Client: The target is a SnoaL-like domain-containing protein from Actinomycetes: MSTAARPTPSTSVRQIAQSGLYAEVQLFYARQVHHLDAVRAEEFAATFAEDALFAHSPDEPAVRGRANIANEVRAYNERRFRTDPVQRRHWFTMLDVQEQDDGSVHTEYYALIGTTRPGEPRPVIAPSCLVRDVLVREDGELRTLERQVTQDQELVG

The starting design is a 69-residue minibinder: DDDDGDAGDADDDNAFGFDPEARLERRLPFLQKKLAEAIRRGASRQVIRRLRRKVARTRRRLIRVIRER

Backbone model:
């Protein structure tokens, strides 16, 4: 009979390790989203792995690569300043974090996007999304390797 | 045609800051391929109807964007 099996870590030790990872991921997303909302395309894209995949919808092909992600955000910024001067606020909430055996971190969260236009007293809140990410570490820093966004209308209809 | 009113235009409120025209240009052929595959595989009427609606909505949005160039 095995007498050498080590006891599992106490619940307190496991909770502390999980809480540390959770806080790290929360800070990562806060910084990533602040770049996006401030329209800093290169800084936003730098939070993705070089060969990252970003899919806006299961009905769209993924955009591949940090450079292409930057180009997409930059192109939108240029049009937005000319045709649709809005302030956007990405709200990530209900974050779930699960570290995998290979060291990657799988996350799932809800995203709501608020859009405020000049002269309108209330933001429009749309879309509502489920997001699943795969995060990896590059040089000790978290980077988004994969992002799959699913907007709620894709789930109901 | 589903009666979404302006929901077809609102379903692509541009989350995550990507270029809407480029997204539509990639989305339309992707959906057309999904629809063709669903028909070939014998998917349910509900699935095929949903994909047809998505294709039609995406085409209308792309036509609108092209007109506004």
């Amino acid at each position: 009979m095995s007498t050498a099996a080590r006891p599992t870590p106490s619940t307190s030790v496991r909770q502390i390790a999980q809480s540390g990872l959770y806080a790290e991921v929360q800070l990562f997303y806060a910084r990533q989203v602040h770049h996006l909302d401030a329209v800093r395309a290169e800084e936003f894209a730098a939070t993705f792995a070089e060969d990252a995949l970003f899919a806006h919808s299961p009905d769209e092909p993924a955009v591949r690569g940090r450079a292409n992600i930057a180009n997409e955000v930059r192109a939108y910024n240029e049009r937005r300043f000319r045709t649709d001067p809005v302030q956007r606020r990405h709200w990530f909430t209900m974050l779930d974090v699960q570290e995998q055996d290979d060291g990657s971190v799988h996350t799932e969260y809800y995203a709501l996007i608020g859009t405020t236009r000049p002269g309108e007293p209330r933001p429009v809140i749309a879309p509502s999304c489920l997001v699943r990410d795969v995060l990896v570490r590059e040089d000790g820093e978290l980077r988004t390797l994969e992002r799959q966004v699913t907007q709620d209308q894709e789930l109901v209809g | 045609d589903d009666d979404d009113g302006d929901a077809g235009d609102a379903d692509d409120d541009n989350a995550f800051g990507f270029d809407p025209e480029a997204r539509l240009e990639r989305r339309l052929p992707f959906l057309q391929k999904k629809l063709a595959e669903a028909i070939r595989r014998g998917a349910s009427r509900q699935v095929i109807r949903r994909l047809r609606r998505k294709v039609a909505r995406t085409r209308r949005r792309l036509i609108r964007v092209i007109r506004e160039r």

What does the site look like?

Consultant: The binder's loop residues Phe16 and Phe18 lie against a largely nonpolar surface around target Phe54 and His56. Its second helix runs past a target loop bearing Asp59, Glu60 and Pro61. Every structure and outcome here is computed, and none is measured.

Client: Binder Arg27, in the second helix, forms salt bridges with target Asp59 and Glu60. Does R27Y make the binder stick better?

Consultant: No, predicted binding is worse, so the starting design remains the running best. Tyr27 rests against both acidic residues but cannot pair with their charges, which probably explains the decline.

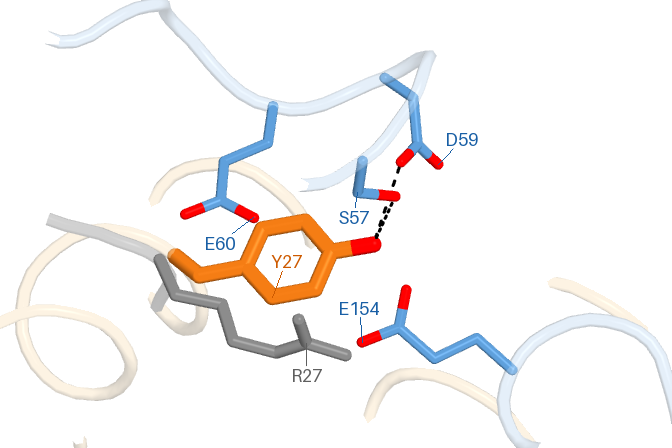
R27Y, with the old side chain in gray, the new one in orange, and target Ser57, Asp59, Glu60 and Glu154 in blue. These views use one predicted model apiece and draw its polar contacts as dashes; a bond that most other predictions lack is treated as absent in the text.

Client: Binder Asp12, in the first helix, has no lasting contact with the target. What does D12R do to the interaction?

Consultant: It tightens the modelled interaction, and this variant becomes the running best. Arg12 only grazes target Ala126 and Pro127, while binder Asp11 gains a hydrogen bond to target Tyr76 and a salt bridge to target Arg80. A positive charge may help this very acidic stretch of the binder settle.

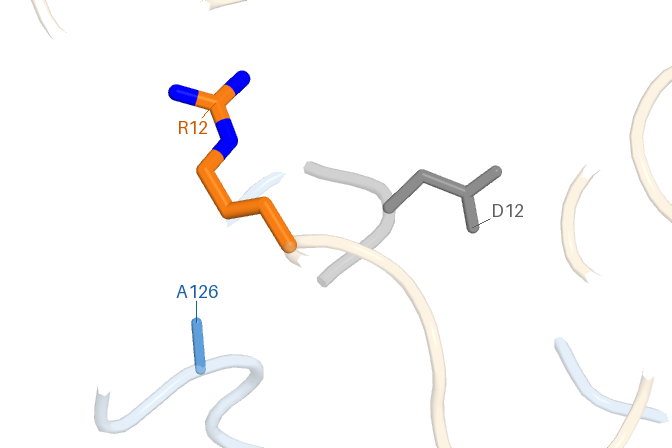
D12R beside target Ala126, with the old binder laid onto the new pose.

Client: Binder Arg12 has that light contact, while Asp19 in the loop and Arg23 in the second helix pair with target Arg79 and Glu60, respectively. Does R12Y/D19M/R23H compromise binding relative to the running best?

Consultant: Yes, it is predicted to compromise it severely. Tyr12 makes no stable contact, Met19 lies against target Tyr76 and Arg79, and His23 hydrogen-bonds to target Glu60. Losing the salt bridges is a plausible cause, but no single mutation can be blamed.

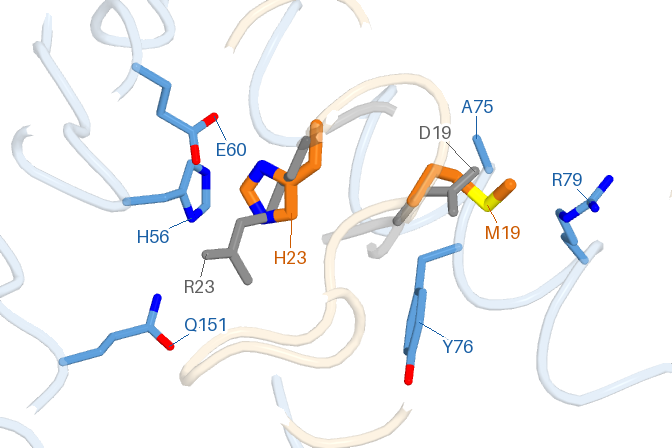
R23H and D19M with target His56, Glu60, Tyr76 and Arg79.

Client: Binder Arg26, in the second helix, touches target Pro61 and forms a salt bridge with target Glu72. What would you anticipate from R26K?

Consultant: A decline in predicted binding. Lys26 keeps the Pro61 contact but loses the bridge, and although binder Arg23 now pairs with Glu72, that does not seem to compensate. Arginine's longer reach and broader charged group may matter here.

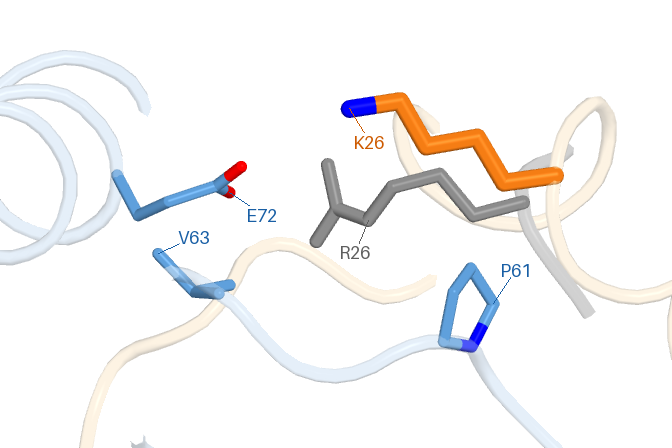
R26K with target Pro61, Val63 and Glu72.

Client: Phe16, in the binder's loop, nestles among target Leu36, Phe54, His90, Phe92, Val131 and Val149. Does F16M compromise recognition of the target?

Consultant: Yes, modelled recognition suffers. Met16 touches target Phe54, His56 and Phe92 and makes a backbone hydrogen bond to His90, but no longer reaches Leu36, Val131 or Val149. A slim, flexible side chain probably fills this pocket less well than a ring.

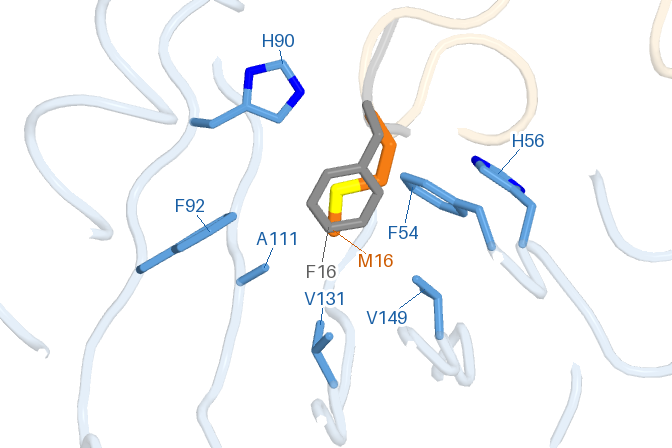
F16M among target Phe54, His56, His90, Phe92, Val131 and Val149.

Client: Its loop neighbour Gly17 just brushes target Glu72, Val73, Tyr76 and Arg88. Does G17V improve the binder's hold?

Consultant: No, computed binding is far worse. Val17 presses against target Leu36 and Phe54, while binder Asp11 loses target Tyr76 and Arg80, and binder Ala15 loses target Pro127. A branched side chain likely forces a shift in a loop that relies on glycine's small size or flexibility.

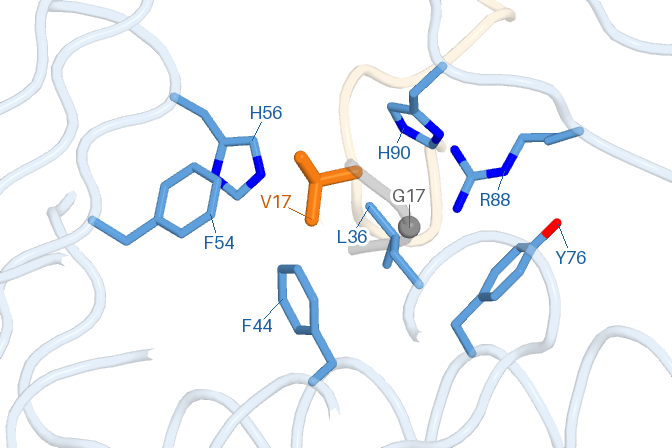
G17V with target Leu36, Phe54, Tyr76 and Arg88.

Client: Back to binder Arg26, with its contacts to target Pro61 and Glu72. What would you expect from R26V?

Consultant: Weaker predicted binding. Val26 still meets Pro61 but cannot form a salt bridge with Glu72. Taken with the lysine variant, this suggests that touching Pro61 is not enough without that bridge.

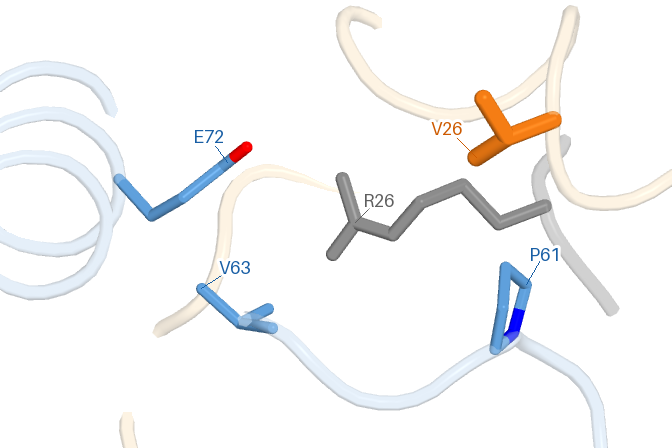
R26V with target Pro61, Val63 and Glu72.

Client: In the binder's first helix, Arg12 skims target Ala126 and Pro127, and Asn14 makes a backbone hydrogen bond to target Arg88. In its second, Phe30 covers target Asp59, Glu60 and Pro61. Does R12D/N14Y/F30R compromise binding?

Consultant: Yes, the prediction is far worse than for the running best. The binder cannot be placed reliably, so there are no new contacts to interpret. R12D undoes an earlier gain, but its share cannot be separated from those of the other mutations.

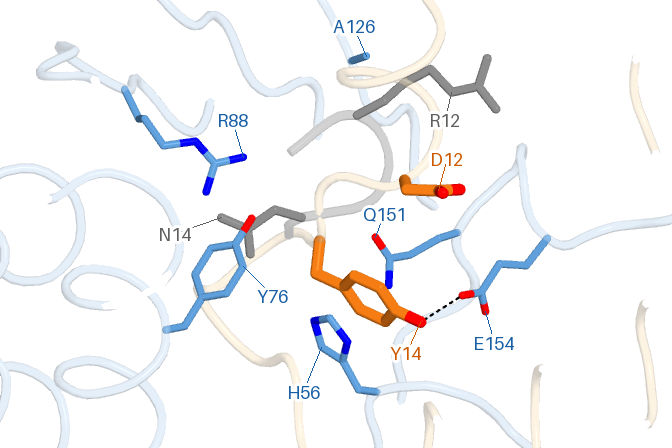
N14Y and R12D with target His56, Tyr76, Arg88 and Ala126.

Client: Binder Glu25, in the second helix, does not consistently touch the target. Does E25K compromise recognition?

Consultant: No, predicted recognition improves, and E25K joins D12R in the running best. Lys25 also stays clear of the target, and the small shifts elsewhere, such as binder Asp19 meeting target Ala75, do not explain the gain. A more positive helix may suit the acidic target surface nearby.

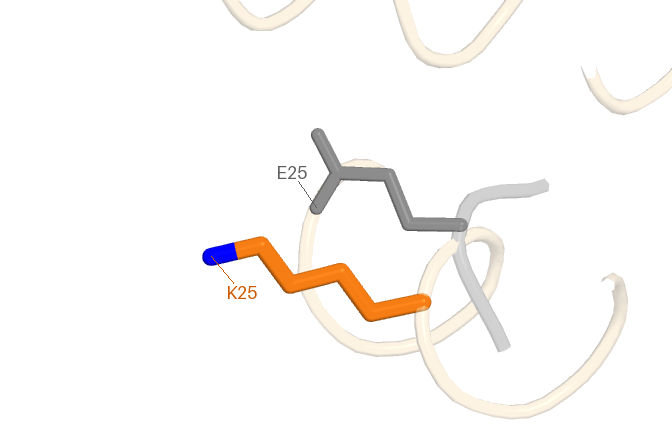
E25K, with no target residue close enough to be drawn.

Client: Phe18, in the binder's loop, sits against target Phe54, His56, Val63, Ile69, Glu72 and Val73. Does F18R make the binder stick better?

Consultant: No, it is expected to bind less well. Arg18 keeps His56 and forms a salt bridge with Glu72, but gives up the rest. The new charge pair apparently cannot repay the lost nonpolar packing.

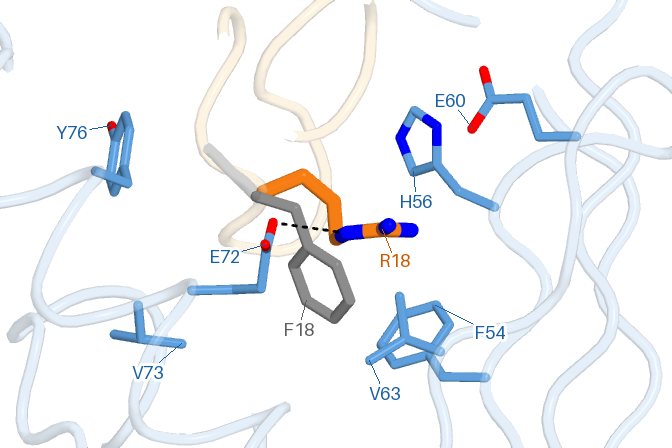
F18R with target Phe54, His56, Val63, Glu72 and Val73.

Client: Binder Phe16 occupies the pocket by target Phe54, Gly17 lightly touches target His56 and Val73 among others, and Phe30 lies over the target's acidic loop. Say what F16N/G17Y/F30Y does to the interaction.

Consultant: It greatly loosens the predicted interaction, leaving no trustworthy bound arrangement. A polar residue in the pocket and bulk in place of glycine are both plausible causes, given the earlier variants, though this one isolates none of its mutations.

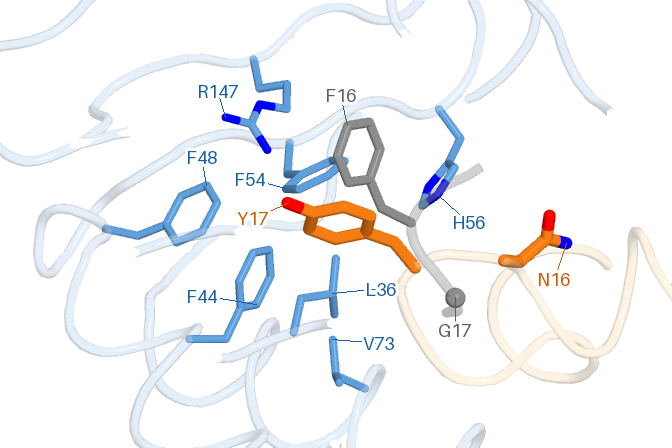
F16N and G17Y laid onto the earlier design's pose, with target Leu36, Phe54, His56 and Val73.

Client: Binder Ala22, early in the second helix, makes only glancing contact with target Glu72. What does A22P do to the interaction?

Consultant: Nothing notable; the modelled interaction holds, and the running best is unchanged. Pro22 sits more fully against Glu72, but binder Asp19 loses its backbone hydrogen bond to that residue, and binder Arg27 its salt bridge to target Asp59. Gains and losses may cancel.

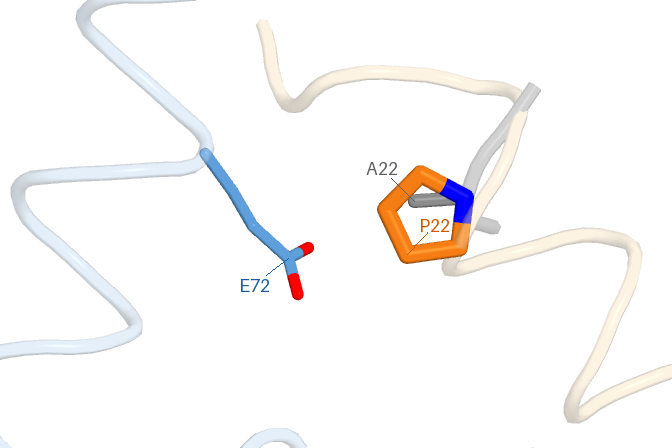
A22P beside target Glu72.

Client: Take binder Phe18 again, in the patch lined by target Phe54, Val63, Ile69 and Val73. Does F18I compromise binding relative to the running best?

Consultant: Yes, computed binding weakens. Ile18 retains only target His56. Since both isoleucine and arginine lose the patch, the ring's size and flat shape probably count as well as its nonpolar character.

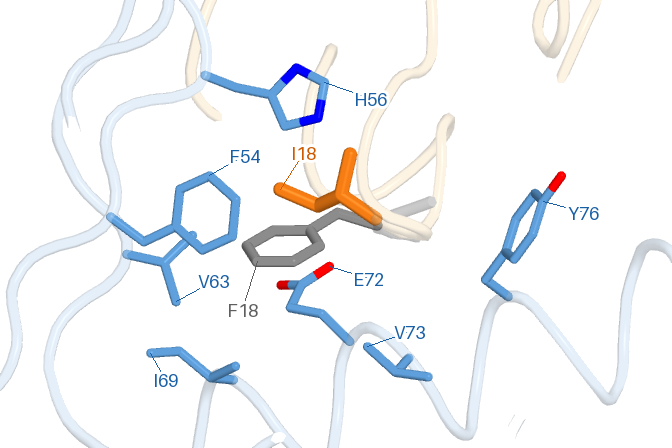
F18I with target Phe54, His56, Val63, Ile69 and Val73.

Client: Binder Phe30 spans target Asp59, Glu60 and Pro61. What outcome would you anticipate for F30I?

Consultant: A large decline in predicted binding. Ile30 reaches only Asp59. The broad ring likely covers this stretch of the target loop in a way that a shorter, branched side chain cannot.

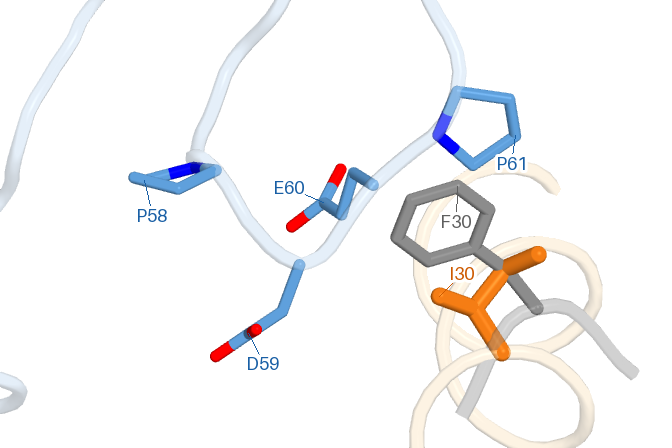
F30I with target Pro58, Asp59, Glu60 and Pro61.

Client: Binder Arg45, in the third helix, has no regular partner on the target. Does R45E compromise recognition?

Consultant: No, predicted recognition is essentially unaffected, and the mutation is not carried forward. Glu45 finds no partner either, so the position is probably too far from the interface for a charge reversal to matter.

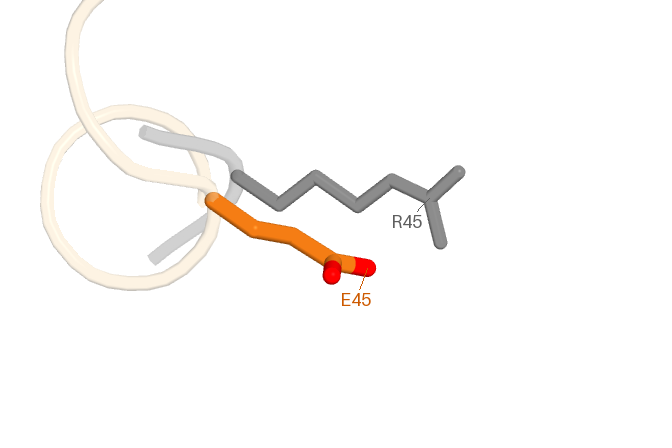
R45E, with no target residue near enough to be shown.

Client: Binder Gly8, in the first helix, makes no sustained target contact, Asn14 has its backbone hydrogen bond to target Arg88, and Ala22 grazes target Glu72. Does G8D/N14S/A22P make the binder stick better?

Consultant: Yes, predicted binding improves, and this variant becomes the running best. Ser14 keeps the backbone bond, adds a further hydrogen bond to Arg88 and rests against target Tyr76. Pro22 leans on Glu72, while Asp8 stays off the target. A22P alone changed little, so the small polar serine is a plausible contributor, but neither it nor Asp8 is isolated, and the mutations may act together.

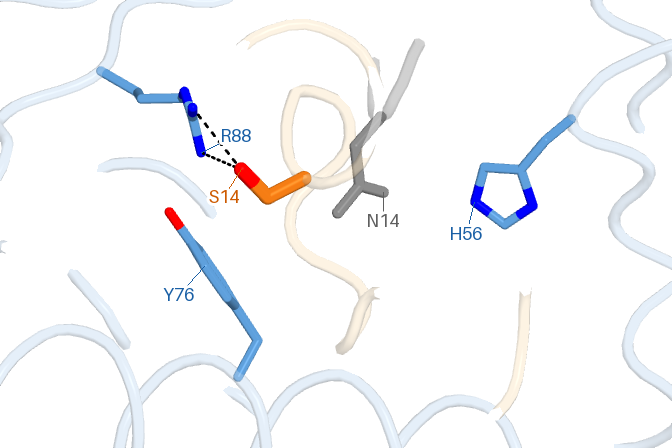
N14S with target His56, Tyr76 and Arg88.

Client: Which design is best overall?

Consultant: The one carrying G8D/D12R/N14S/A22P/E25K: DDDDGDADDADRDSAFGFDPEPRLKRRLPFLQKKLAEAIRRGASRQVIRRLRRKVARTRRRLIRVIRER

It is predicted to bind far better than the starting design, and its interface is modelled with confidence.

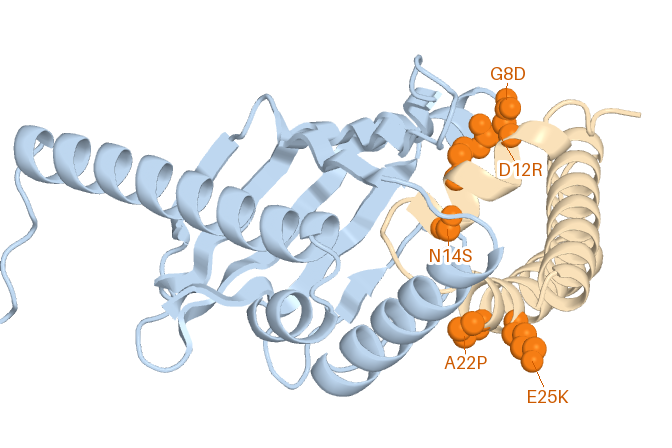
The whole final complex, with the target pale blue, the binder pale orange and the side chains that differ from the start as orange spheres.

Client: What does this target want from a binder?

Consultant: The predictions favor a binder loop with phenylalanines at 16 and 18, filling the nonpolar surface around target Phe54 and His56, and glycine between them. In the second helix, they favor Phe30 across target Asp59, Glu60 and Pro61, with arginines at 26 and 27 pairing with target Glu72 and Glu60. Binder Asp19 and Arg23 also form salt bridges, to target Arg79 and Glu60, though their individual worth is uncertain.

Positive side chains fare better than acidic ones at binder positions 12 and 25, even with little direct contact. Serine at 14, facing target Arg88, is favored in company with Asp8 and Pro22. The predictions argue against trading the phenylalanine rings for aliphatic or charged side chains, adding bulk at 17, or replacing the arginines at 26 and 27, where even lysine at 26 falls short.